Target, a coil-containing protein from an unclassified Caudoviricetes virus: MNNPIYDLDELSITWQRIVSCSKGELSNALYKGVTDKLSSNMVKYLEGYEYDIDELSKSYQRIASVSGSDHKLSKLLLSKISEQL

Starting design, a 73-residue minibinder: MSKKERELLRSYEFTIKIIREVAKTRIENFNEQIKKSKSKKTKKTLRKQRKAVKKRVKKRLREVYEEYLKELQ

The predicted pose of the binder on its target:
């Protein structure tokens, strides 16, 4: 059985959805808690597991499209792509 | 052109753009390190590493293109 916590693709898709669709003042604390946890997991995945360039590129596109290319996760994904060049 | 084909092309174009941008940054960093180096031996080593990066970038770009062509079929 695949362990979904190592699925960078699923995490970056989830990030894109949550950041695009955040709503309401009561969801601000939940939004922050969820995005902090997603961010921590993506950092953990990227430090502990190897991904090919296609997967890194797709994840970068998703993060940068909603959070910008200067976001911490966007920069980390670019650094991982650079390590493979 | 189908929606699937349009999405594959867009993804391919984005990936090669990112590879090129990251490669440009790495090459510029090597160039700066070469200019700052006082040692001929260090310059030679850095030029060899820069050449290796250029070779790997060409290989990666070819691999991404070939995968894109396979997905179109």
């Amino acid at each position: 059985m695949n362990n979904p916590i190592y699925d960078l693709d699923e995490l970056s898709i989830t990030w894109q959805r949550i950041v695009s669709c955040s709503k309401g003042e009561l969801s601000n604390a939940l939004y922050k808690g969820v995005t902090d946890k997603l961010s921590s997991n993506m950092v953990k995945y990227l430090e502990g597991y190897e991904y090919d360039i296609d997967e890194l590129s797709k994840s970068y596109q998703r993060i940068a499209s909603v959070s910008g290319s200067d976001h911490k996760l966007s920069k980390l994904l670019l650094s991982k792509i650079s390590e493979q060049l | 052109m189908s929606k699937k084909e349009r999405e594959l092309l867009r993804s391919y174009e984005f990936t090669i753009k990112i590879i090129r941008e990251v490669a440009k940054t790495r090459i510029e960093n090597f160039n700066e390190q070469i200019k700052k180096s006082k040692s001929k031996k260090t310059k030679k080593t850095l030029r060899k590493q820069r050449k290796a990066v250029k070779k790997r970038v060409k290989k990666r770009l070819r691999e991404v293109y070939e995968e894109y062509l396979k997905e179109l079929q």

The site on the target spans a helical stretch from Ile53 to Gln61, a second from Leu78 to Gln84, and Leu85, which ends the chain shown. The binder meets it with two helices, using Phe14, Thr15, Ile18, Ile19, Val22 and Arg26 on the first, and Arg56, Val57 and Arg60 on the second. All structures and outcomes here come from a prediction model and may not reflect real binding. Each design is built on, and compared with, the best so far, called the incumbent.

## Design 1: Arg26→Ser

If Arg26→Ser is made, the binder is predicted to bind the target worse. Arg26 hydrogen-bonds to the backbone of target Ser82 and Leu85 and lies against Leu85. With serine, the model cannot place the binder reliably. Serine can donate a hydrogen bond too, but is probably too short to reach these partners.

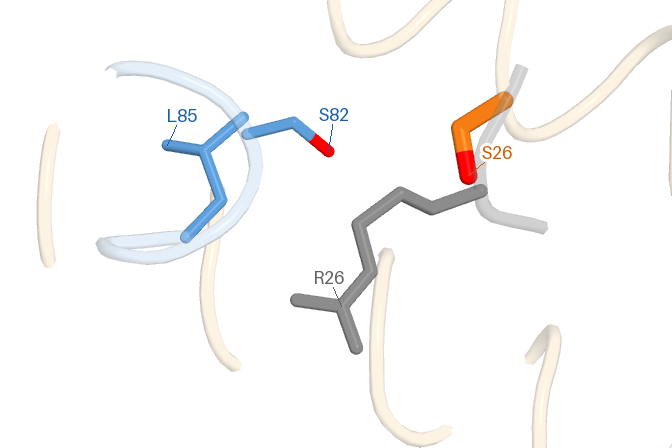
Binder Arg26→Ser near target Ser82 and Leu85, with the old side chain gray, the new one orange and target residues blue. These views use one predicted model apiece and draw its polar contacts as dashes; the description keeps to bonds found in a majority of the models.

## Design 2: Ile18→Trp

As a result of Ile18→Trp, predicted affinity decreases. Ile18 rests against target Tyr60, whereas the variant has no dependable binding mode. Both side chains are hydrophobic, so the likely problem is fitting a large, rigid indole against the target's helices.

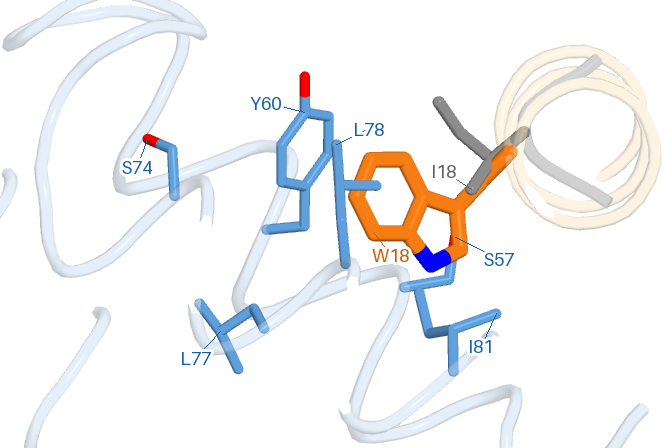
Ile18→Trp laid onto the earlier design's pose, near target Ser57, Tyr60, Leu78 and Ile81.

## Design 3: Phe14→Tyr + Ala23→Val

If Phe14→Tyr + Ala23→Val is made, modelled binding is likely to be poorer. Phe14 lies against target Tyr60 and Gln61, Ala23 only grazes target Leu85, and the variant's placement is uncertain. The added hydroxyl or the bulkier valine could be responsible, and this design cannot separate them.

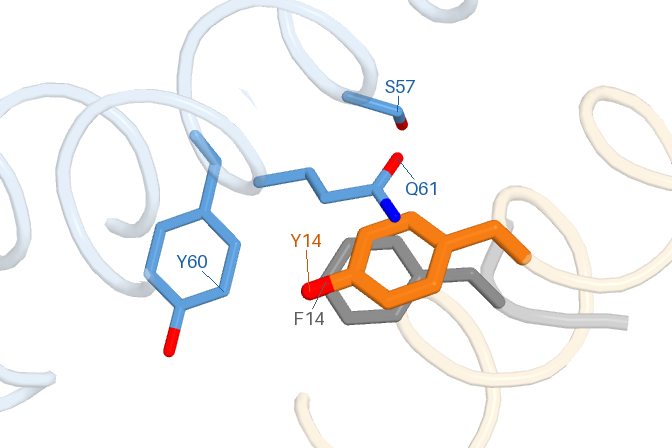
The Phe14→Tyr substitution near target Ser57, Tyr60 and Gln61.

## Design 4: Phe14→Trp

The sequence containing Phe14→Trp is expected to bind more loosely. The phenyl ring's contacts with target Tyr60 and Gln61 give way to a complex the model cannot settle. Tryptophan is still aromatic, which suggests that the ring's size and shape matter here.

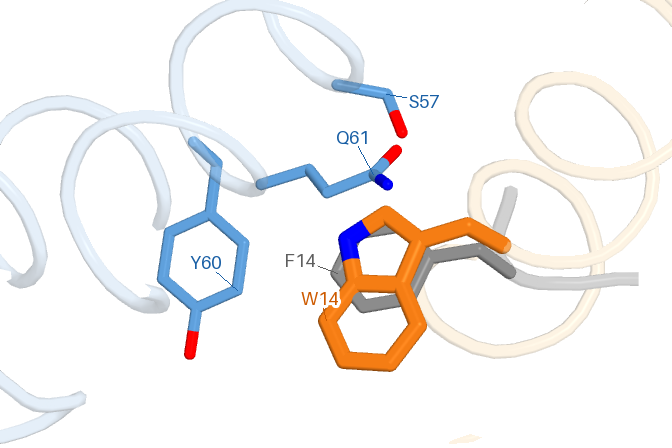
Phe14→Trp near target Ser57, Tyr60 and Gln61.

## Design 5: Thr15→Arg

Taken on its own, Thr15→Arg appears to disfavor binding in the model. Thr15 sits against target Ser57 and hydrogen-bonds to it, while the arginine variant has no trustworthy pose. A short hydroxyl side chain suits such a close partner, and a long, charged one may simply lack room.

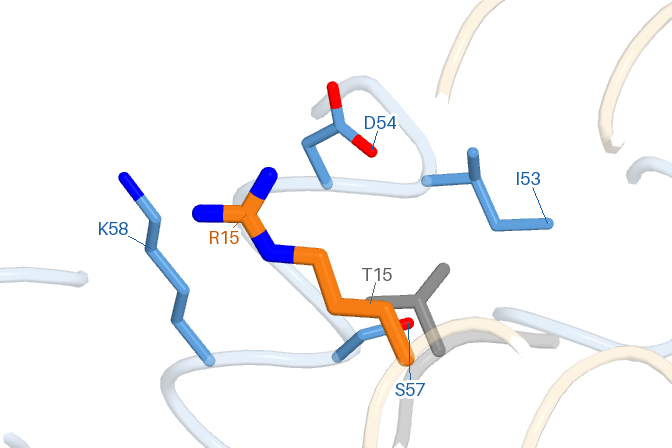
Thr15→Arg near target Ile53, Asp54, Ser57 and Lys58.

## Design 6: Glu67→Asn

The Glu67→Asn variant is predicted to be a far stronger binder than the incumbent. Glu67, on the second helix, only brushes target Asp54, whereas Asn67 hydrogen-bonds to it. The gain plausibly has two sources: a negative charge disappears from beside another, and an amide arrives that can donate to the carboxylate. This design becomes the incumbent.

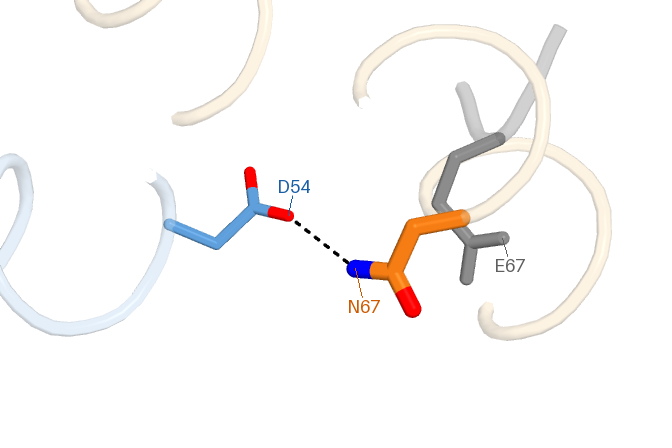
Glu67→Asn beside target Asp54.

## Design 7: Ser11→Glu

If Ser11→Glu is made, the binder is expected to bind about equally well. Serine and glutamate, on the first helix, both make only marginal contact with target Lys58. The opposite charges might suggest a salt bridge, but none appears, and Ser11 stays.

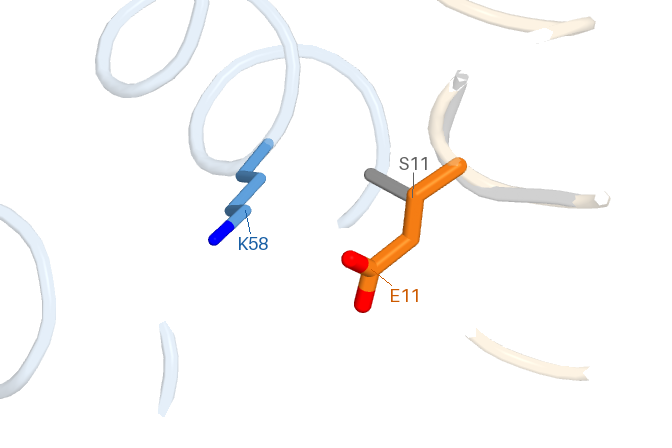
Ser11→Glu beside target Lys58.

## Design 8: Arg56→Tyr

As a result of Arg56→Tyr, computed affinity drops sharply. Arg56 lies along target Leu85 and hydrogen-bonds to its backbone, and with tyrosine no reliable complex emerges. Leu85 carries the terminal carboxylate of the chain shown, so a flexible, positive donor probably suits it much better than a stiff, neutral ring.

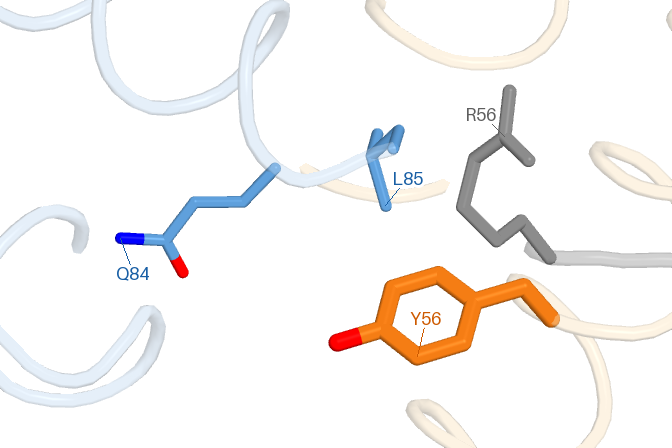
Arg56→Tyr near target Gln84 and Leu85.

## Design 9: Arg60→Gln

If Arg60→Gln is made, binding is predicted to be far poorer. In the incumbent, Arg60 touches target Ile53 and Leu85 and also hydrogen-bonds to the backbone of Gln84. Glutamine keeps both nonpolar contacts but loses the hydrogen bond. That points to arginine's tip, with its reach and positive charge, as the important part.

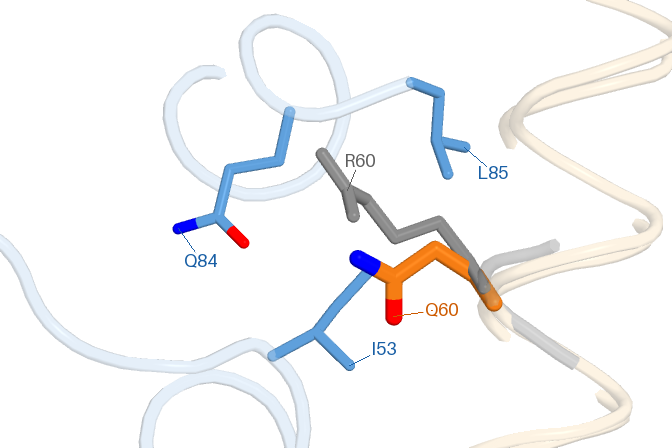
Arg60→Gln near target Ile53, Gln84 and Leu85.

## Design 10: Arg56→Glu + Arg60→Lys

The sequence containing Arg56→Glu + Arg60→Lys is modelled as binding much more loosely. The two arginines hydrogen-bond to the backbone of target Leu85 and Gln84, respectively, and without them the binder's position is unresolved. Glutamate may be repelled by the target's terminus, but with both changed, it remains unknown whether lysine alone would serve at position 60.

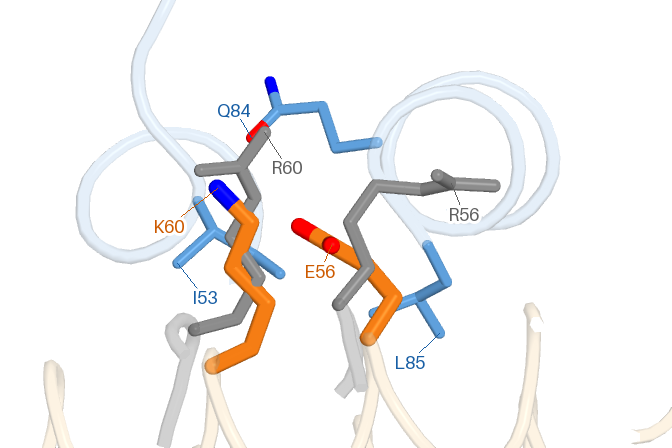
Arg56→Glu + Arg60→Lys near target Ile53, Gln84 and Leu85.

## Design 11: Ile18→Leu

Taken on its own, Ile18→Leu appears to favor binding in the prediction. Isoleucine contacts only target Tyr60, while leucine also reaches Ser57, Leu78 and Ile81, bridging both helical stretches. Leucine has the same volume but branches one carbon farther from the backbone. Together with the tryptophan result, this suggests that shape counts for more than bulk here. Leu18 joins Asn67 in the incumbent.

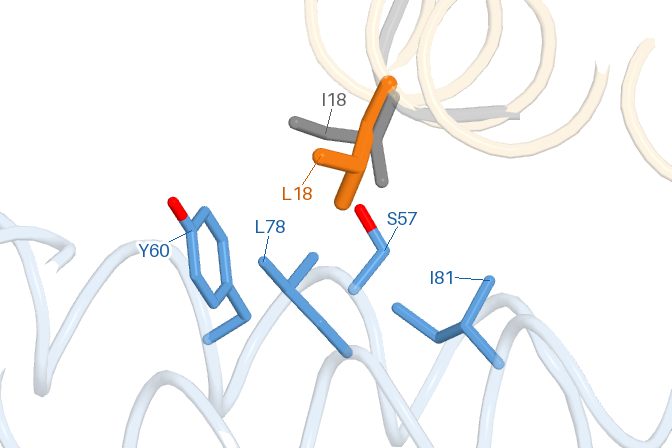
Ile18→Leu among target Ser57, Tyr60, Leu78 and Ile81.

## Design 12: Ser11→Glu

The Ser11→Glu variant, now on the Leu18 background, is about level with the incumbent in predicted binding. This time glutamate does rest against target Lys58, which serine only skims. The extra contact brings no evident benefit, perhaps because both charges are already well solvated at the rim of the interface. Ser11 is retained.

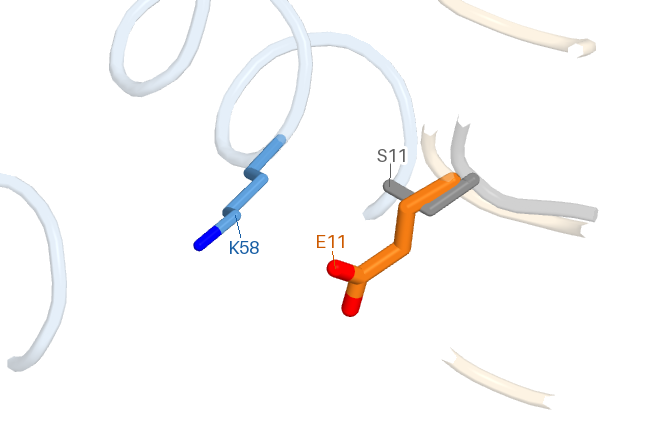
Ser11→Glu on the Leu18 background, beside target Lys58.

## Design 13: Val22→Tyr + Arg26→Tyr

If Val22→Tyr + Arg26→Tyr is made, the binder is expected to bind far worse. Val22 nestles against target Ser82 and Leu85, and Arg26 hydrogen-bonds to the backbone of both. The variant cannot be positioned with confidence. Crowding at position 22, loss of the positive donor at 26, or both could explain this.

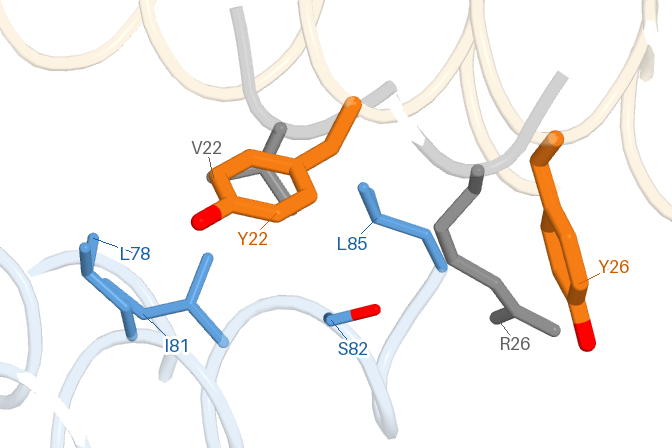
Val22→Tyr + Arg26→Tyr near target Leu78, Ile81, Ser82 and Leu85.

## Design 14: Phe14→Met

As a result of Phe14→Met, predicted affinity falls. Methionine keeps the contact with target Gln61 but loses Tyr60. A flexible chain seems a poor stand-in for a flat ring beside that tyrosine. Since the larger tryptophan also fares worse, phenylalanine looks well matched to the space.

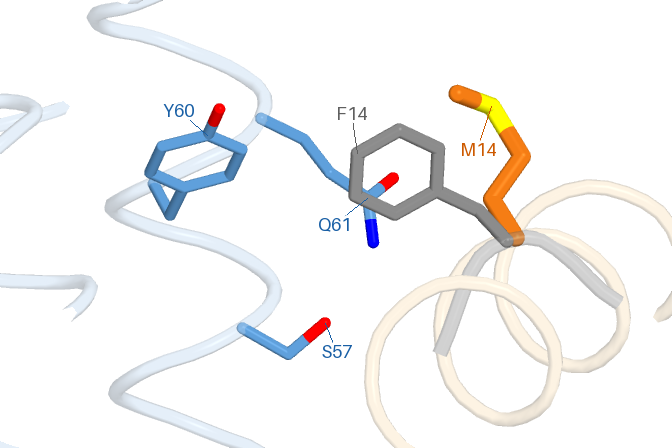
Phe14→Met near target Ser57, Tyr60 and Gln61.

## Design 15: Ile19→Leu + Arg26→Lys

If Ile19→Leu + Arg26→Lys is made, modelled binding is likely to be better. In the incumbent, Ile19 touches target Ile53 and Leu85, while Leu19 keeps only Ile53, which binder Val64 now contacts too. Lys26 preserves the hydrogen bonds to the backbone of target Ser82 and Leu85, as suits another long, positive donor. Repacking around Ile53 may help, but the contacts do not clearly explain the gain, and neither substitution can be credited alone. Both enter the incumbent.

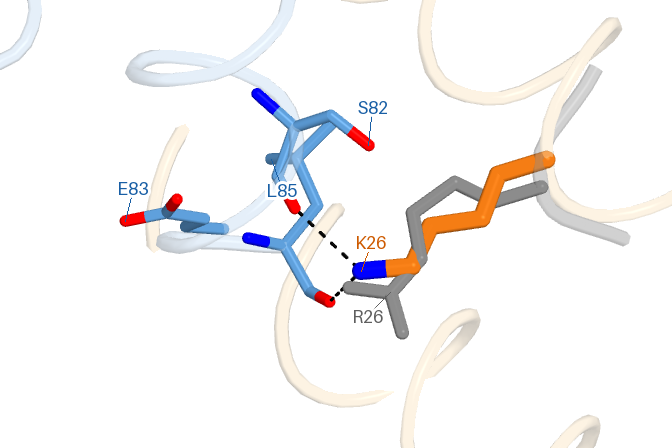
The Arg26→Lys substitution near target Ser82, Glu83 and Leu85.

## Design 16: Thr25→Ser

The sequence containing Thr25→Ser is predicted to bind about as tightly as the incumbent. Neither residue at this first-helix position makes lasting contact with the target, so removing a methyl group presumably changes little. Thr25 stays.

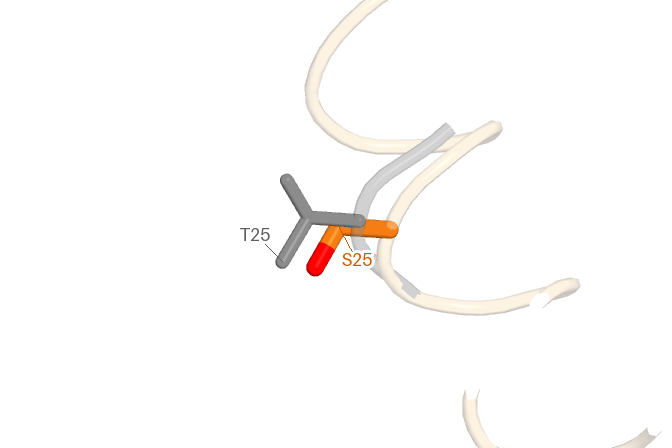
Thr25→Ser, with no target residue close enough to draw.

## The final design and what the target wants

The best design overall is design 15, which carries Ile18→Leu + Ile19→Leu + Arg26→Lys + Glu67→Asn. It is predicted to bind far better than the starting design, and its interface is modelled with confidence.

Final sequence: MSKKERELLRSYEFTIKLLREVAKTKIENFNEQIKKSKSKKTKKTLRKQRKAVKKRVKKRLREVYENYLKELQ

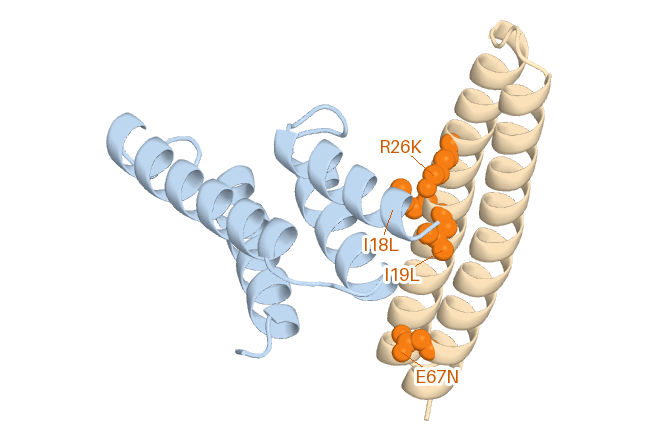
The whole final complex, with the target pale blue, the binder pale orange and side chains that differ from the start as orange spheres.

The predictions favor a closely fitted hydrophobic core. On the binder, that means phenylalanine at 14 against target Tyr60 and Gln61, and leucine at 18 reaching Ser57, Tyr60, Leu78 and Ile81. Binder Leu19 and Val64 cover target Ile53, while Val22, Val53 and Val57 surround Leu85, though none of these five is tested alone.

Around that core, they favor long, positive donors for the backbone at the target's C-terminal end: lysine or arginine at binder position 26, and arginine at 56 and 60. This preference could differ if the natural chain continues past Leu85. Short, neutral polar residues suit the other helical stretch, with binder Thr15 bonding to target Ser57 and Asn67 to Asp54.

The predictions argue against tryptophan at binder positions 14 and 18, methionine at 14, arginine at 15, an acid facing target Asp54, and giving up the positive charge at 26, 56 or 60. Positions 11 and 25 appear indifferent to the substitutions tried.